# Fitting a nanobody to a DUF1330 protein

An aspartate on a loop is the lone acidic residue in a binding site built from helices, strands and loops. The target is a DUF1330 domain-containing protein from Enterobacteriaceae, and the binder is a nanobody.

Target sequence: MLHDKSAYLVGNFTITNPLLMKEYLAQAGPLVQTFGGKMVLSTDALKPLEGSAQAVFIIIQFPDMEKASSFYQSEEYAPVKQLRIEATTGGFLALTDDQSAHN

Starting nanobody: QVKLEESGGGLVQAGGSLRLSCAASGRIFSDYSMGWFRQTPGKERELVAAIGRSPEYIHYADSVKGRFTISRDNAKSTVYLQMNSLKPEDTAVYYCAAYNILRGELYWGPGTQVTVSS

Computed backbone of the complex, before any changes:
């Protein structure tokens, strides 16, 4: 039986402007909720064991990849995205599904 | 609430050094990232250095890399800025900040003046 899989927006970055980041979160939060997203994990103290990484790590769960992609590509998010870009450095933002085994 | 008090500012000759301290009181200090910002008249505050809750997360403005060192002592609830090889361009009011933006928290100290003469 095939089912839609949850999608995850995964972010890793360092905040360089906390004032702009506060504004970003205030505007991005409602948009994430509109597309059915939920914050699963957030921290500003990620500890890399191997390789390099930035201090902030987040995971947002969306109902499916279509919702996650629509959020990121939406006209409403475009100006909000610029606040995050200006407020942060390094790292990545990525979308993925969950391909782990179920039992 | 978090209260912050900076100290260690003053007048210094170019090429000299100063060590700023910022003592925090109130909520648990280890829950916050700490930063030093500076401001000259007519300009916005700019980041100088930041140190995360995990002290391996350190960031410096390009203009101060190699000259300034940020550190924190959680046992003393204090963050430090060692400023070496000071230049007249470093003249500003220096502000300590404590923040956890993921919780929507940002606190500032009243600032301390640093003046670097030629």
């Amino acid at each position: 039986m095939l089912h839609d899989k949850s999608a995850y927006l995964v972010g890793n970055f360092t905040i360089t402007n906390p004032l702009l980041m506060k504004e970003y979160l205030a505007q991005a939060g409602p948009l994430v909720q509109t597309f059915g997203g939920k914050m699963v994990l957030s921290t500003d103290a990620l500890k890399p064991l191997e390789g390099s990484a930035q201090a902030v790590f987040i995971i947002i769960q969306f109902p499916d990849m279509e919702k996650a992609s629509s959020f990121y590509q939406s006209e409403e998010y475009a100006p909000v995205k610029q606040l995050r870009i200006e407020a942060t450095t390094g790292g990545f933002l990525a979308l993925t599904d969950d391909q782990s085994a179920h039992n | 609430q978090v209260k912050l008090e900076e100290s260690g500012g003053g007048l210094v000759q170019a090429g000299g050094s100063l060590r700023l301290s910022c003592a925090a009181s109130g909520r648990i200090f280890s829950d916050y990232s700490m930063g030093w910002f500076r401001q000259t008249p007519g300009k916005e505050r700019e980041l100088v250095a930041a140190i995360g809750r995990s002290p391996e997360y350190i960031h410096y403005a390009d203009s101060v890399k190699g000259r300034f060192t940020i550190s924190r002592d959680n046992a003393k609830s204090t963050v430090y800025l060692q400023m070496n090889s000071l230049k007249p361009e470093d003249t500003a009011v220096y502000y300590c900040a404590a923040y956890n933006i993921l919780r929507g928290e940002l606190y500032w100290g009243p600032g301390t003046q640093v003046t670097v003469s030629s």

Every structure and outcome here is computed, and none comes from an experiment. Numbering is sequential along each chain, without an antibody scheme. Mutations are always in the binder, and each round modifies the current lead, initially the starting nanobody.

## Round 1

Problem: Do serine 54 to histidine, tyrosine 57 to asparagine, tyrosine 99 to tryptophan and isoleucine 101 to phenylalanine raise binding?

Solution: They are predicted to, and the variant becomes the current lead. In CDR3, Ile101 lay against target Pro18, Met21 and Lys22, whereas Phe101 enters a hydrophobic pocket including Ile15, Met21, Leu25, Val56 and Ile58. Trp99 stays on target Pro18. In CDR2, His54 adds a hydrogen bond to the target's Ala45 backbone, while Asn57 touches less than tyrosine did. No mutation can claim the credit alone.

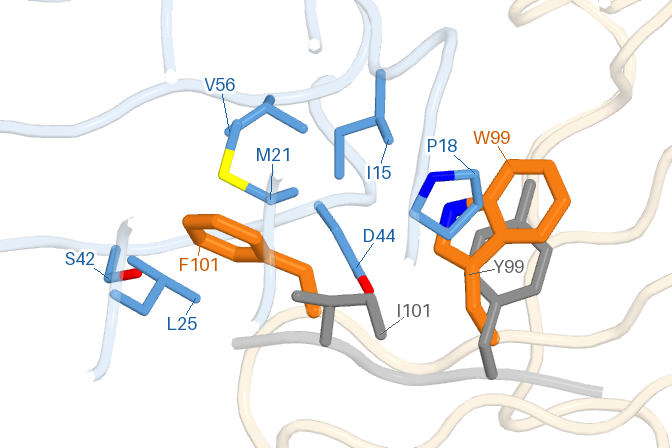
Isoleucine 101 to phenylalanine and tyrosine 99 to tryptophan (old side chains gray, new orange) beside target Ile15, Pro18, Met21 and Leu25 (blue). The close-ups each come from a single predicted structure, whose polar contacts are dashed; the text goes by what most predictions agree on, which may be fewer bonds.

## Round 2

Problem: Suppose we introduce leucine 102 to proline and glycine 104 to alanine. What happens to binding?

Solution: Predicted binding increases, and both carry forward. Leu102 touched target Ser42; Pro102 also covers Thr43 and Asp44, perhaps stiffening CDR3. Ala104 gives up glycine's backbone hydrogen bond to target Lys22 and only grazes that helix.

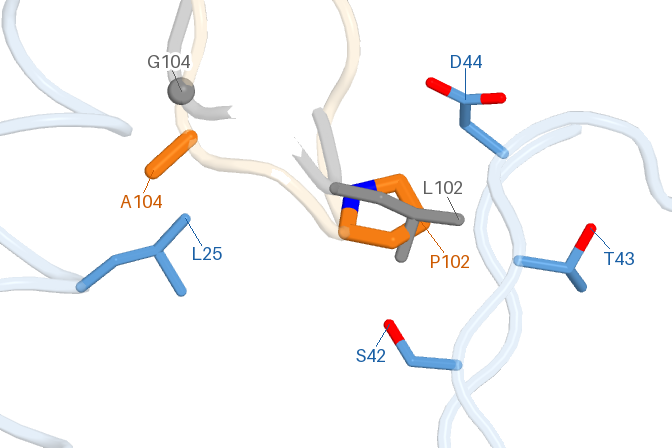
Leucine 102 to proline and glycine 104 to alanine, with target Leu25, Ser42, Thr43 and Asp44.

## Round 3

Problem: Honestly, is leucine 106 to valine bad news for binding?

Solution: No, good news: predicted binding rises, giving a new lead. This CDR3 residue keeps target Pro18 and trades Leu19 for Lys22, while the binder's framework Phe37 gains target Thr16. The shorter side chain may let the surfaces settle together.

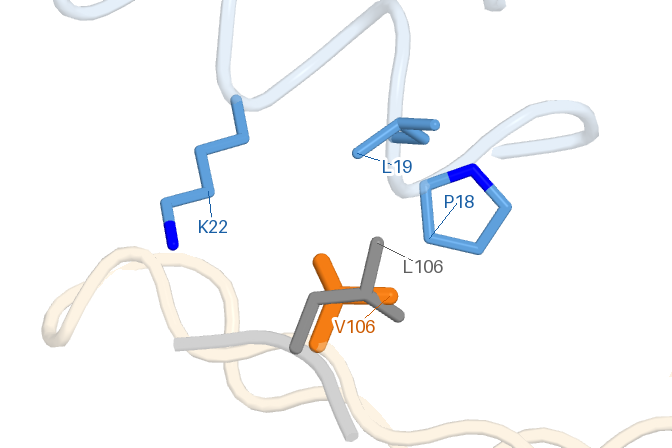
Leucine 106 to valine, with target Pro18, Leu19 and Lys22.

## Round 4

Problem: Do serine 33 to glycine, glutamate 56 to glutamine, asparagine 57 to tyrosine and histidine 59 to phenylalanine weaken or strengthen the association?

Solution: They weaken it in the prediction, so the lead stands. Tyr57 adds contacts along the target's Leu46 loop, Phe59 shifts from target Thr14 to Thr16 and Thr89, and Gly33 in CDR1 loses a faint touch. Neutral Gln56 forfeits the salt bridge to target Lys47, one possible cost.

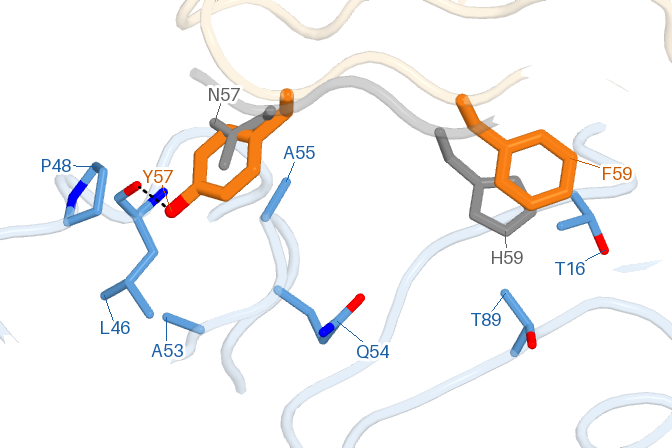
Asparagine 57 to tyrosine and histidine 59 to phenylalanine, with target Thr16, Leu46, Pro48 and Thr89.

## Round 5

Problem: Do tryptophan 99 to phenylalanine and proline 102 to tyrosine raise binding?

Solution: They don't; predicted binding falls sharply. Phe99 retains target Pro18 and adds Ile15, but Tyr102 merely brushes Ser42, suggesting that a bulky ring fits poorly where proline sat. Binder Glu56 also loses its salt bridge.

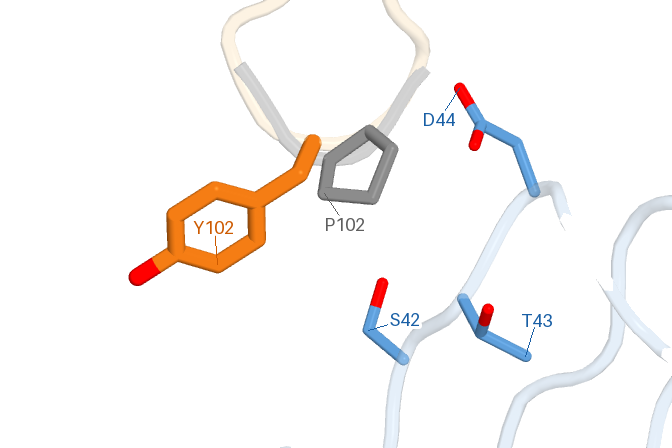
Proline 102 to tyrosine, with target Ser42, Thr43 and Asp44.

## Round 6

Problem: What happens with serine 33 to threonine, tryptophan 99 to phenylalanine, phenylalanine 101 to isoleucine and alanine 104 to asparagine?

Solution: Computed binding decreases steeply. The other positions change little in their contacts, but Ile101 leaves most of the pocket empty, making it the likeliest cause. The salt bridges to target Asp44 and Lys47 also vanish.

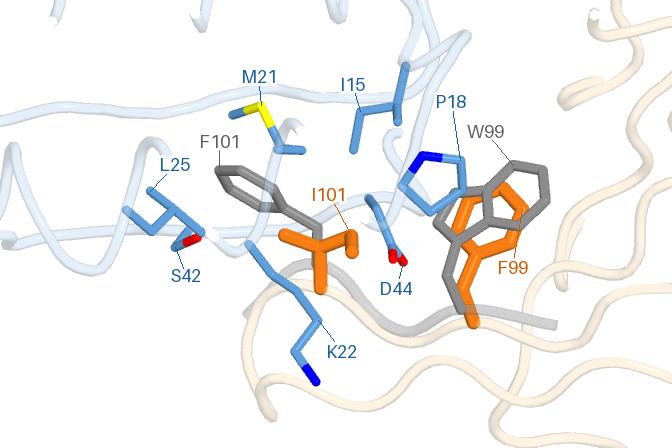
Phenylalanine 101 to isoleucine and tryptophan 99 to phenylalanine, with target Ile15, Pro18, Met21 and Leu25.

## Round 7

Problem: Are histidine 54 to glutamine and asparagine 100 to tryptophan bad news?

Solution: Yes, predicted binding suffers. Gln54 keeps histidine's hydrogen bond and packing, and Trp100 in CDR3 skims target Asp44 as asparagine did. The contacts don't explain the loss.

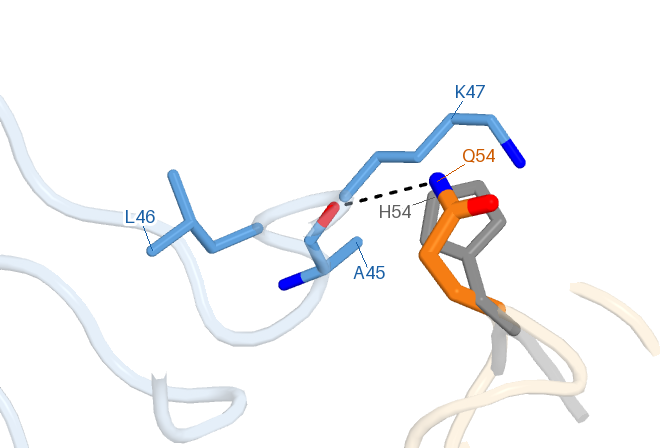
Histidine 54 to glutamine, with target Ala45, Leu46 and Lys47.

## Round 8

Problem: Do histidine 54 to phenylalanine and alanine 104 to tryptophan weaken or strengthen the association?

Solution: They greatly weaken it in the model. Phe54 still rests on target Ala45 and Lys47, but its ring cannot make the hydrogen bond. Trp104 presses on target Leu25 and Ala26, possibly displacing the binder, since both salt bridges disappear.

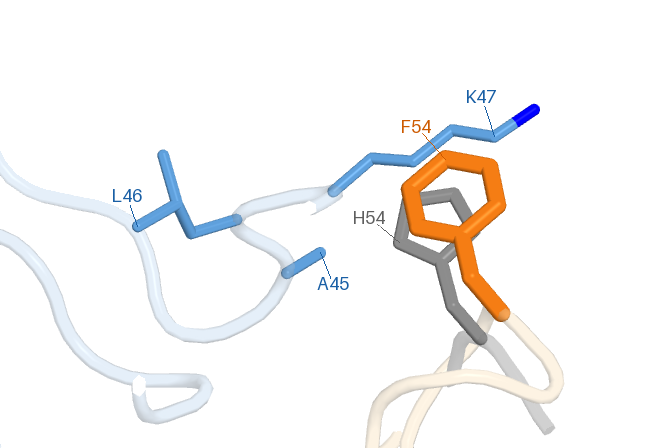
Histidine 54 to phenylalanine, with target Ala45, Leu46 and Lys47.

## Round 9

Problem: Do glutamate 56 to valine and tryptophan 99 to valine raise binding?

Solution: They don't; they lower predicted binding. Val56 has no charge to pair with target Lys47. The smaller Val99 still meets target Pro18, but nearby binder contacts shift from target Thr16 and Lys22 toward Leu19. Either mutation could be responsible.

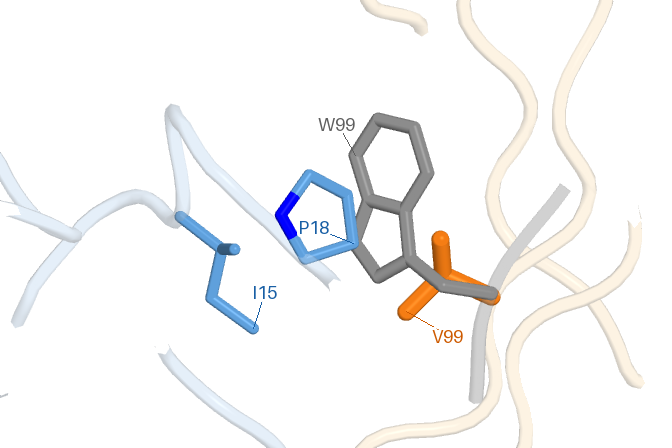
Tryptophan 99 to valine, with target Ile15 and Pro18.

## Round 10

Problem: What happens if we introduce histidine 59 to leucine and asparagine 100 to tyrosine?

Solution: Predicted binding stays about level, and the lead is kept. Leu59 loosens histidine's contact with target Thr14, and Tyr100 stays peripheral. Binder Arg53 loses its salt bridge to target Asp44, so that loss need not be costly.

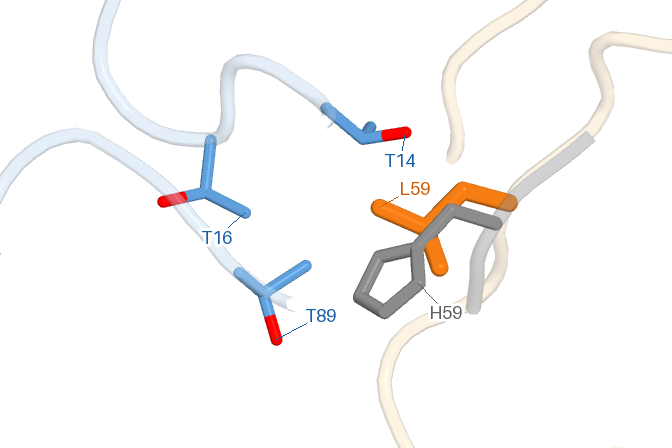
Histidine 59 to leucine, with target Thr14, Thr16 and Thr89.

## Round 11

Problem: Is phenylalanine 101 to leucine bad news?

Solution: Yes, predicted binding suffers badly. Leu101 keeps target Ile15 and Met21 but loses Phe13, Leu25, Val56 and Ile58. This lone mutation suggests that hydrophobicity is insufficient without the ring's reach and shape.

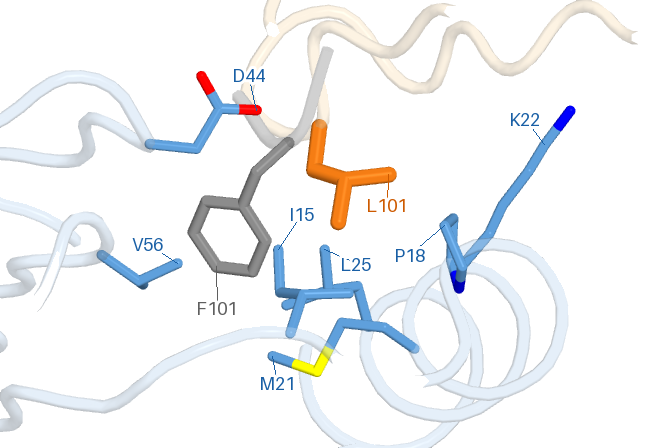
Phenylalanine 101 to leucine, with target Ile15, Met21, Leu25 and Val56.

## Round 12

Problem: Do serine 33 to histidine, tryptophan 99 to proline, phenylalanine 101 to leucine and valine 106 to threonine weaken or strengthen the association?

Solution: They are predicted to weaken it severely. The model cannot place this binder reliably, so its contacts are unknown. Leu101 is already costly alone and may explain much of the drop.

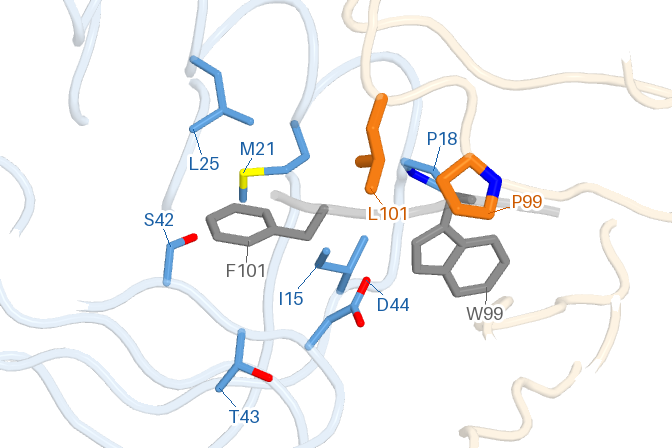
Phenylalanine 101 to leucine and tryptophan 99 to proline, laid onto the earlier design's pose beside target Ile15, Pro18 and Met21.

## Round 13

Problem: Does phenylalanine 101 to glycine raise binding?

Solution: It doesn't; computed binding plunges. Gly101 preserves the position's backbone hydrogen bond to target Asp44 but has no side chain for the pocket. That bond evidently cannot replace the packing.

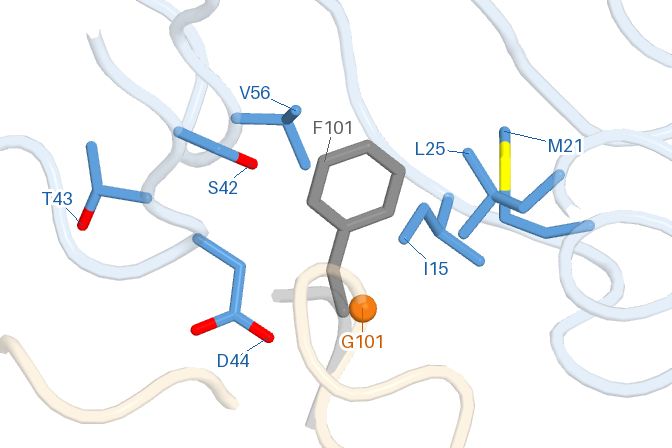
Phenylalanine 101 to glycine, with target Ile15, Met21, Leu25 and Asp44.

## Round 14

Problem: What happens with histidine 54 to isoleucine, glutamate 56 to glutamine, asparagine 100 to histidine and valine 106 to tyrosine?

Solution: Predicted binding decreases sharply. His100 and Tyr106 touch the same residues as their predecessors. Ile54 drops the hydrogen bond to target Ala45 and Gln56 the salt bridge to Lys47, plausibly loosening CDR2.

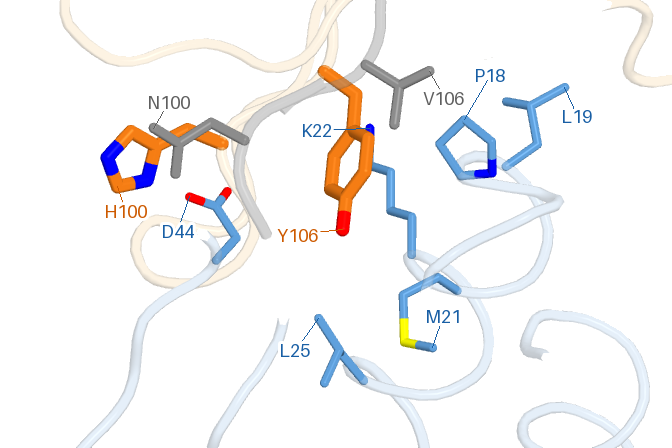
Valine 106 to tyrosine and asparagine 100 to histidine, with target Pro18, Lys22 and Asp44.

## Round 15

Problem: Are arginine 53 to lysine and asparagine 57 to histidine bad news?

Solution: No, predicted binding rises, and this becomes the current lead. In CDR2, Lys53 keeps the salt bridge to target Asp44 and adds packing against it. Asn57 had come to rest only on target Ala55; His57 adds Pro48, Gln54 and a hydrogen bond to the Leu46 backbone. Their separate contributions are unknown.

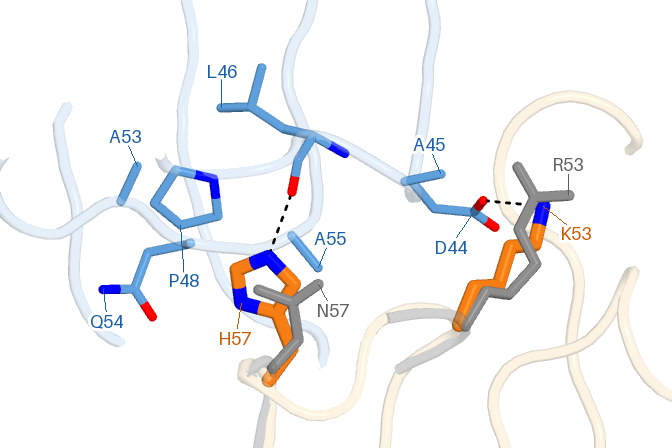
Asparagine 57 to histidine and arginine 53 to lysine, with target Asp44, Leu46, Pro48 and Ala55.

## Round 16

Problem: Does phenylalanine 101 to proline weaken or strengthen the association?

Solution: It weakens it greatly in the prediction. Pro101 touches only target Ile15 and Asp44, and the backbone hydrogen bond is gone. Its small ring, lacking an amide hydrogen, appears unable to replace phenylalanine.

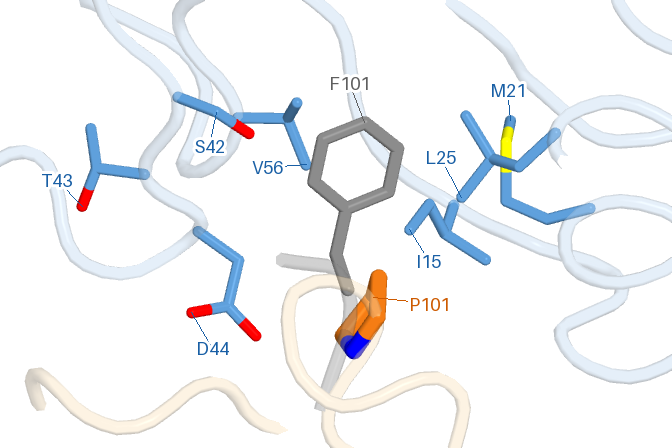
Phenylalanine 101 to proline, with target Ile15, Met21, Leu25 and Asp44.

## What the target wants

The best design comes from round 15 and combines its mutations with those retained from rounds 1 to 3. It is predicted to bind far better than the start, with a confidently modelled interface.

Final nanobody: QVKLEESGGGLVQAGGSLRLSCAASGRIFSDYSMGWFRQTPGKERELVAAIGKHPEHIHYADSVKGRFTISRDNAKSTVYLQMNSLKPEDTAVYYCAAWNFPRAEVYWGPGTQVTVSS

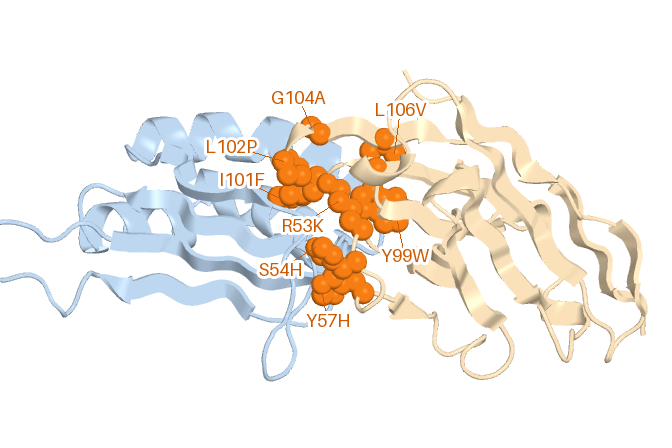
The final complex, with the target pale blue, the binder pale orange and side chains that differ from the start as orange spheres.

Above all, the predictions favor phenylalanine at binder position 101, filling the target pocket of Phe13, Ile15, Met21, Leu25, Val56 and Ile58. Around it, they favor compact Pro102 against target Ser42 to Asp44, and Trp99 and the short Val106 on target Pro18. In CDR2, they favor Lys53 opposite target Asp44, with His54 and His57 hydrogen bonding to the target's loop backbone. Apart from Phe101 and Val106, these preferences rest on grouped mutations.

The predictions argue most clearly against smaller, nonaromatic residues at binder position 101. More tentatively, they disfavor bulky rings at 102 and 104, nonpolar residues at 54, and removing the charge of Glu56, although its salt bridge is not among the final design's main contacts.